# Substitutions in a nanobody against a DUF2190 family protein

The site on this DUF2190 family protein posed a problem of mixed chemistry. Formed mostly from strands, it placed aliphatic and aromatic side chains beside glycines and positively charged residues, so a binder had to cover nonpolar surface while accommodating charges and backbone polar groups.

Target sequence: MALTNDRDTVERRAPTIRDFGLAGGAVIHAGALAVLKDGWVRPGFTGTGLVAAGRAESRVDNSGGADGDRRVKVKAGTFRFDSATAPAADAITAADIGKVAYIVDDHTVARTDGAGTRSPAGLIWDVDASGVWVRIG

Starting nanobody (VHH): EVQLVESGGGLVQPGGSLRLSCTASGMTSDDYAMGWYRQAPGNQRELAATIIEGRPPNYADSVKGRFTISRDKNTVYLQMNSLKPEDTAVYYCHLFELEPGRGWQQYWGQGTQVTVSS

Folding the sequences together gives this model.
């Protein structure tokens, strides 16, 4: 039951990076907010039922392919995205640290769920002059 | 299944104090944020306070200096001092948990009524 000696418990390298099939017809850019919908990764968009998966680590072009013909590496972590600027109610400021950030598109998050039209991106970790730091994935 | 149980609401005179508590259970990890939101009649639900491990607590401007959020493991507290009639609202416990394979998931308590009236 209990260990009687030290153990070399092996860690898997980069457990925060996962490889996903890219949706058919999609093009995703390095740095994009990547979402899962129906088992496939897409660049972020306004929609319900999306699961934020992280940051796309490379550009992948599946514009001519079917679901899963191309794959993309996605990293979970805390990443900087742009805040929505309109309407003013959607703009994220330092007062919103600790709130839910909502997905607008593949690089933009908002303070509100857009009257039920958006999915959560993650936790607003910090806000500074460079943007909104969102913990995803 | 995550469950949130709030308590501590009630009727209080202006200038009075109340202490809300919320105990969470059913989380799949220790990796979650907790907070308190409130909703006055006719208004949208708004943040009152949040607490994230590793960051200072965050407060709405309307409650800074009067409300204090604190957390002991799976229980979050909101100490409300110098209460005003405009603090009258239903207060909801909020939990935001990062769940493996499902991403960030939100959970809400049933709410506890706070009424500030003479």
């Amino acid at each position: 039951m209990a260990l009687t000696n030290d153990r070399d418990t092996v860690e898997r390298r980069a457990p925060t990076i996962r490889d996903f099939g890219l949706a058919g017809g999609a093009v995703i850019h390095a740095g994009a907010l990547a979402v899962l919908k129906d088992g496939w990764v897409r660049p972020g968009f306004t929609g319900t039922g999306l699961v934020a998966a992280g940051r796309a680590e490379s550009r992948v072009d599946n514009s001519g392919g079917a679901d899963g013909d191309r794959r993309v590496k996605v990293k979970a972590g805390t990443f900087r995205f742009d805040s929505a600027t309109a309407p003013a109610a959607d703009a994220i400021t330092a007062a919103d640290i600790g709130k839910v950030a909502y997905i607008v598109d593949d690089h933009t998050v908002a303070r509100t769920d857009g009257a039920g039209t958006r999915s959560p991106a993650g936790l607003i970790w910090d806000v500074d002059a460079s943007g909104v730091w969102v913990r995803i994935g | 299944e995550v469950q949130l149980v709030e308590s501590g609401g009630g009727l209080v005179q202006p200038g009075g104090s109340l202490r809300l508590s919320c105990t969470a259970s059913g989380m799949t990890s220790d990796d979650y944020a907790m907070g308190w939101y409130r909703q006055a009649p006719g208004n949208q639900r708004e943040l009152a306070a949040t607490i994230i491990e590793g960051r200072p607590p965050n407060y709405a401007d309307s409650v800074k200096g009067r409300f204090t959020i604190s957390r002991d493991k799976n229980t979050v507290y909101l100490q409300m001092n110098s209460l005003k009639p405009e603090d009258t609202a239903v207060y909801y416990c909020h939990l935001f948990e990062l769940e493996p394979g499902r991403g960030w998931q939100q959970y809400w308590g049933q709410g506890t009524q706070v009424t500030v009236s003479s």

All structures and binding outcomes were computed rather than measured. Numbering runs sequentially along each chain, without an antibody scheme, and residues belong to the binder unless labelled as the target's. Each mutant was made from and compared with the baseline, the best design up to that point.

## T to I at position 50

T50, in CDR2, only grazed target I97 and G98. The predicted change in binding with isoleucine was an increase, and the substitution was kept. I50 packed against target G98, although I52 lost its contact with target L123. Glycine leaves room for a neighbour to approach, and the larger, nonpolar side chain probably filled that room better.

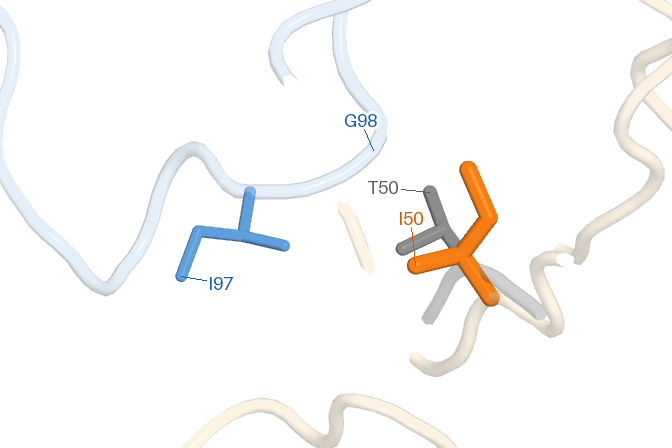
T to I at position 50, with the old side chain gray, the new one orange and target I97 and G98 blue. These views use one predicted model apiece and draw its polar contacts as dashes; some don't hold up in repeat predictions, and the text doesn't count them.

## I to L at position 50 and W to I at position 104

I50 rested on target G98, while W104 in CDR3 covered target G122, L123 and R135 and hydrogen-bonded to that arginine's backbone. In the predictions, the pair appeared to compromise binding severely, and it was discarded. No reliable binding arrangement emerged. Isoleucine lacks tryptophan's broad ring and side-chain hydrogen-bond donor, a plausible cost, but neither substitution was tested alone.

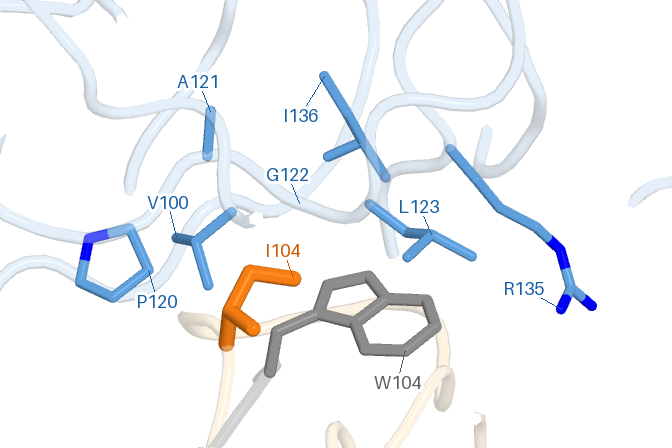
W to I at position 104, overlaid on the baseline pose near target G122, L123 and R135.

## G to E at position 103

G103, in CDR3, made marginal contact with target V51. The glutamate mutant was expected to bind far less avidly than the baseline and was dropped. It could not be placed confidently on the target, leaving bulk, charge and reduced loop flexibility as possible causes.

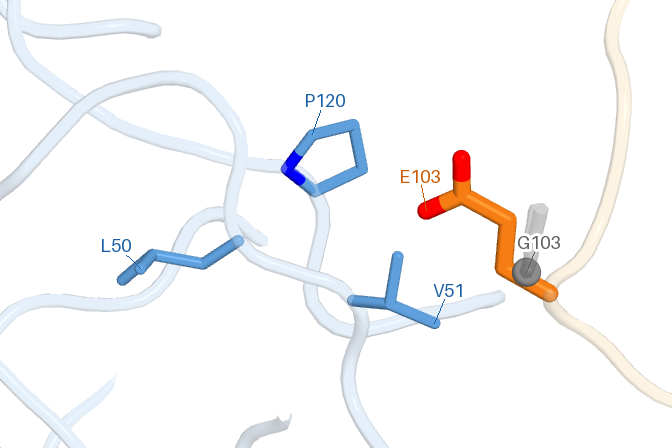
G to E at position 103, with target L50, V51 and P120.

## G to N at position 103

The same glycine, at the edge of target V51, was next replaced by neutral asparagine. This mutant greatly underperformed the baseline in predicted binding, so G103 stayed. Its placement was also uncertain. Charge alone could not explain both results, suggesting that the loop needed glycine's small size or unusual backbone freedom.

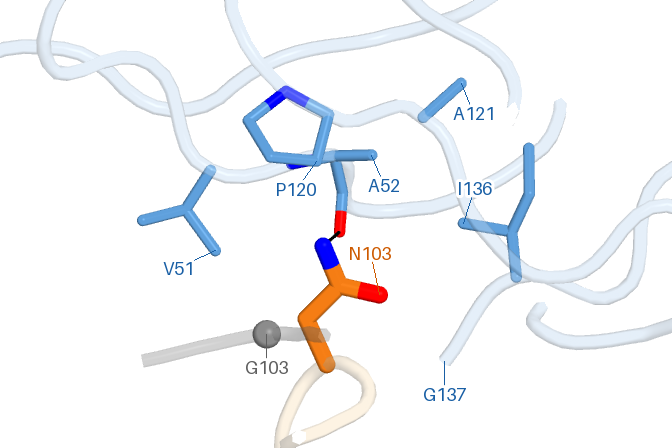
G to N at position 103, with target residues including V51, P120 and G137.

## G to A at position 101

G101, another CDR3 glycine, also brushed target V51. With alanine, the modelled association seemed to hold, and the baseline was left unchanged. A101 made the same faint contact, so the added methyl group apparently neither obstructed the loop nor found useful packing.

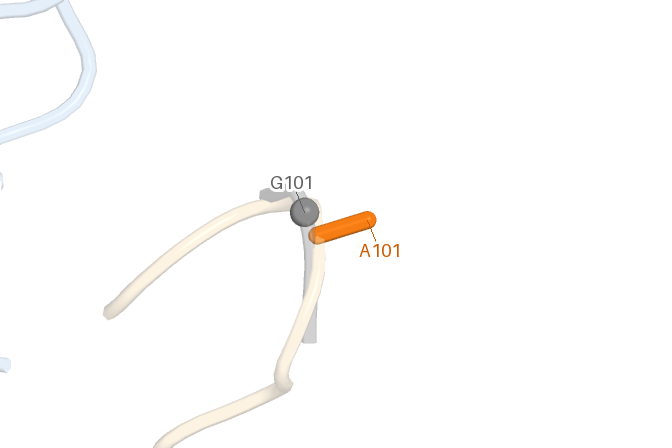
G to A at position 101, with no target residue near enough to be drawn.

## Q to D at position 106

Q106, in CDR3, lay against target V100 and hydrogen-bonded to target Y102. The computed effect of aspartate was a large decrease in binding, and glutamine was retained. D106 made no persistent contact with the target. It was probably too short to reach the same partners, and its charge may have been poorly suited to a position beside valine.

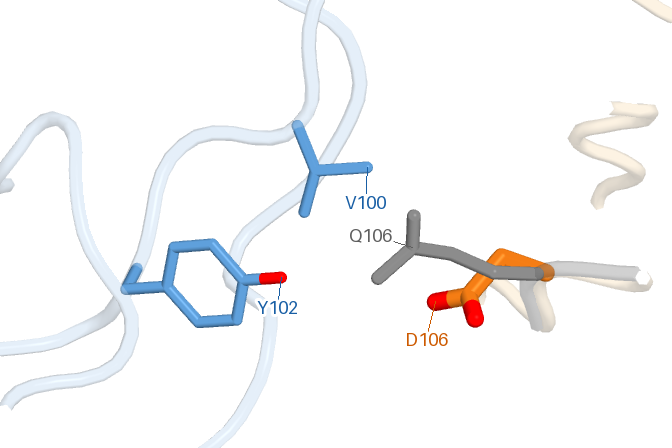
Q to D at position 106, with target V100 and Y102.

## E to F at position 53 and F to Y at position 96

E53, in CDR2, scarcely reached target W125, whereas F96 in CDR3 packed against target V100, G122 and L123. Together, the substitutions appeared to weaken predicted binding sharply, and neither was kept. The complex was too uncertain for its contacts to show which substitution was responsible.

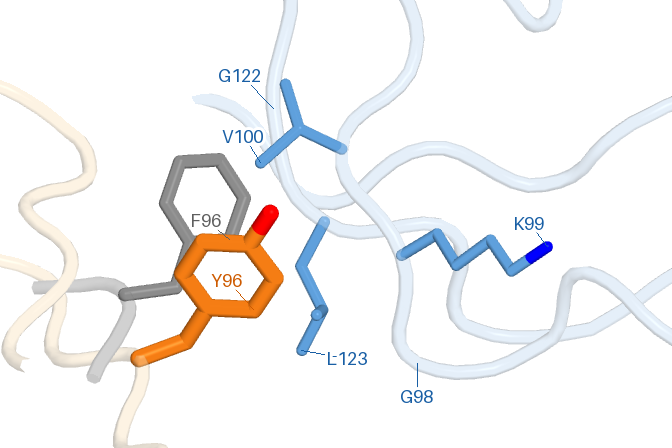
F to Y at position 96 in the double mutant, with target residues including V100, G122 and L123.

## F to Y at position 96

Here the only change was a hydroxyl added to the ring facing target V100, G122 and L123. The mutant was predicted to bind much less avidly than the baseline and was set aside. Y96 touched the same three residues, so the contacts did not explain the loss. The hydroxyl may have been crowded or buried without a partner, which could also have affected the preceding double mutant.

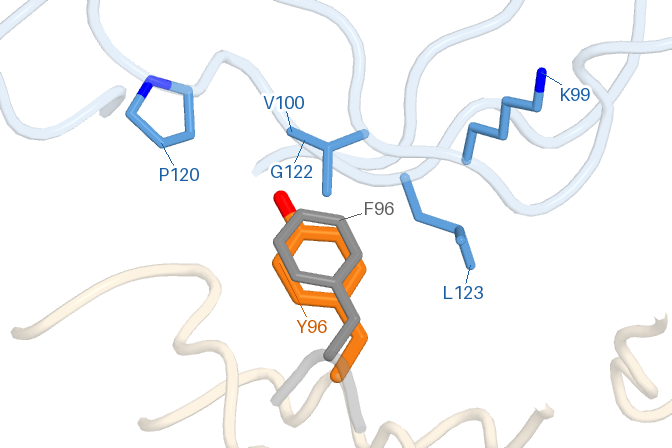
F to Y at position 96 alone, with target K99, V100, P120, G122 and L123.

## D to F at position 31

D31, in CDR1, formed a salt bridge with target R135. In computed binding, the phenylalanine mutant fell far below the baseline, which was retained. No dependable pose was found. Removing the arginine's negative partner was a likely cause, although the ring's bulk may have contributed.

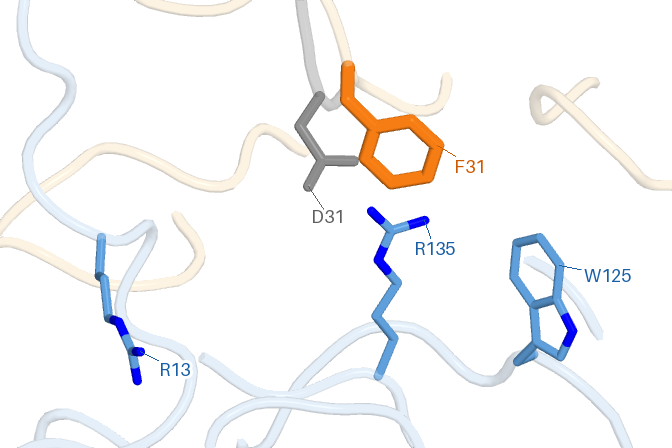
D to F at position 31, with target R13, W125 and R135.

## N to W at position 58

N58, in CDR2, hydrogen-bonded to the backbone of target A95 and I97. With tryptophan, the modelled association seemed to deteriorate greatly, and the substitution was rejected. The binder's position became uncertain. A wide, rigid ring was probably ill suited to reaching these backbone groups.

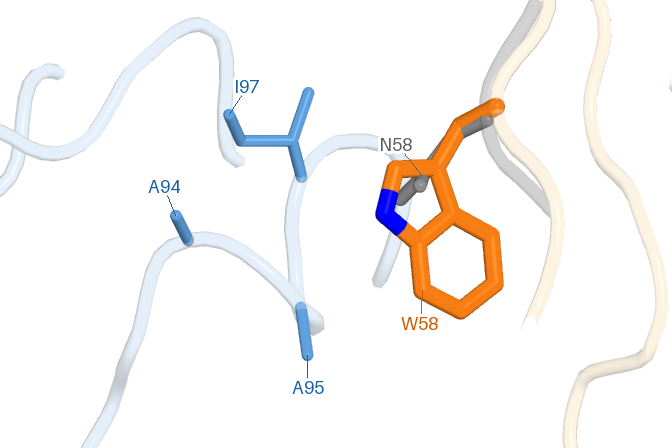
N to W at position 58, overlaid on the baseline pose near target A94, A95 and I97.

## A to V at position 33

A33, in CDR1, lay just within reach of target L123. Predicted binding increased with valine, and this mutant became the baseline. V33 packed against that leucine, suggesting that two extra carbons closed a small hydrophobic gap.

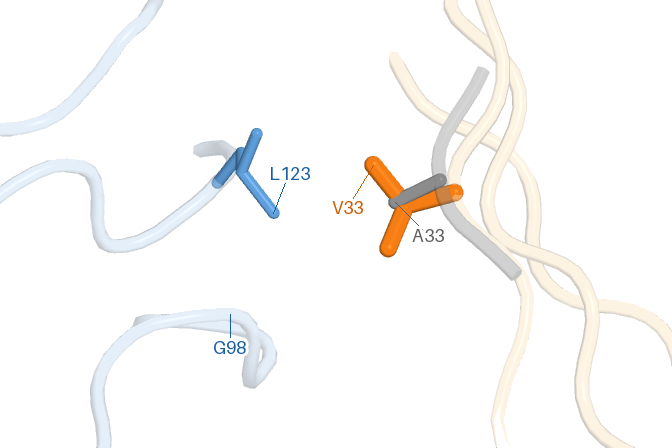
A to V at position 33, with target G98 and L123.

## D to N at position 31 and L to G at position 98

D31 paired with the charge of target R135, and L98 in CDR3 rested on target G137. The substitutions appeared to impair modelled binding heavily and were not carried forward. N31 formed a hydrogen bond to the arginine in place of the salt bridge, while binder G98 had no lasting target contact. Lost charge pairing, lost packing or a looser loop could each have contributed.

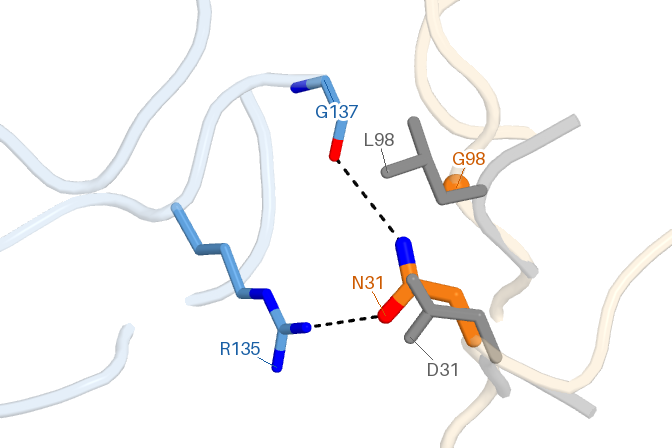
D to N at position 31 and L to G at position 98, with target R135 and G137.

## F to S at position 96

F96 still lay across target V100, G122 and L123. The serine mutant was expected to bind more avidly than the baseline and replaced it. S96 only skimmed target V100 and L123, and I50 lost a contact with target K99, so the contacts offered no direct explanation. Taken with the tyrosine result, the gain suggested a cramped position where a smaller residue eased the fit.

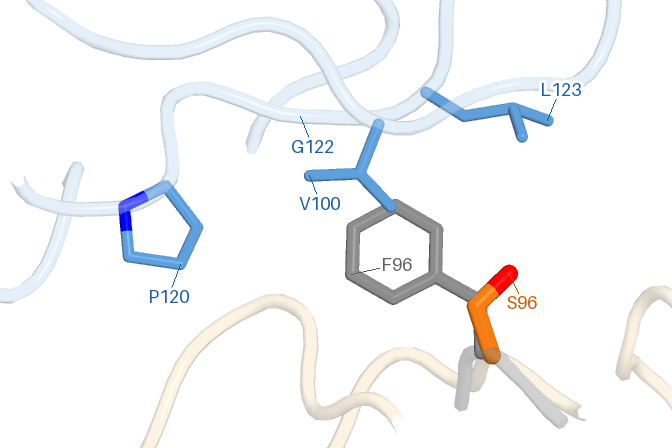
F to S at position 96, with target V100, P120, G122 and L123.

## N to R at position 58 and E to M at position 97

N58 hydrogen-bonded to the backbone of target A95 and I97, while E97 in CDR3 had no stable target contact. The double mutant outperformed the baseline in predicted binding, and both substitutions were kept.

R58 hydrogen-bonded to the backbone of target A94 and packed against target I97, whereas M97 remained without a steady partner. Y37 and H94 gained packing against target K99, and S96 gained a hydrogen bond to the backbone of target G98. Meanwhile, L47 lost contact with target K99, and I52 with target I97 and G98. Unlike tryptophan, flexible arginine may have combined packing with access to the backbone, but the gain could not be assigned to either substitution alone.

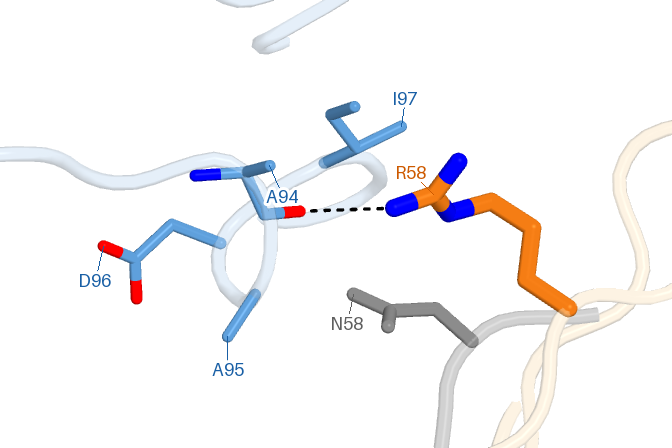
N to R at position 58, with target A94, A95, D96 and I97.

## R to K at position 55

R55, in CDR2, lay against target W125 and hydrogen-bonded to its backbone. With lysine, the predicted association seemed about the same, and the baseline kept arginine. K55 reproduced both interactions, and I52 regained contact with target I97. Either long, positively charged side chain apparently served here.

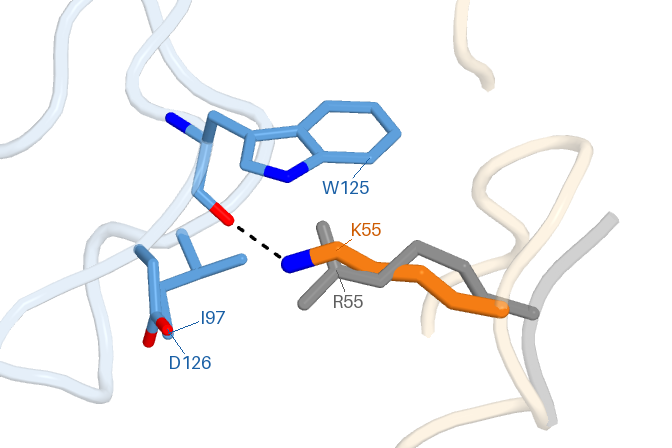
R to K at position 55, with target I97, W125 and D126.

## The resulting design

The best design combined A to V at position 33, T to I at position 50, N to R at position 58, F to S at position 96 and E to M at position 97. Its predicted binding was far better than that of the starting nanobody, and its interface was modelled with confidence.

Final sequence: EVQLVESGGGLVQPGGSLRLSCTASGMTSDDYVMGWYRQAPGNQRELAAIIIEGRPPRYADSVKGRFTISRDKNTVYLQMNSLKPEDTAVYYCHLSMLEPGRGWQQYWGQGTQVTVSS

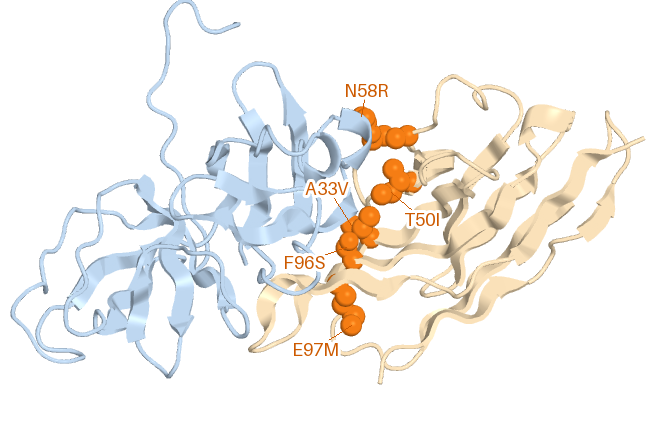
The final complex, with the target pale blue, the binder pale orange and side chains that differ from the start shown as orange spheres.

The predictions favored branched nonpolar residues at binder positions 33 and 50, over the patch formed by target G98 and L123, and a small polar serine at position 96. Hydrogen bonds to the target backbone came from R55, R58, S96, W104 and Q106, with the last also reaching target Y102. Y37, H94 and W108 packed around target K99, while I52 and R55 covered target W125. Lysine served equally at position 55, and arginine at 58 was supported only in company with M97.

The predictions also favored keeping an acidic residue at position 31 opposite target R135, glycine at 103 and glutamine's reach at 106. The case for keeping the large hydrophobic L98 and W104 rested on their contacts and on double mutants. The single substitutions to avoid, by the same predictions, were bulky aromatics at positions 31 and 58, tyrosine at 96, added side chains at 103 and a short acid at 106.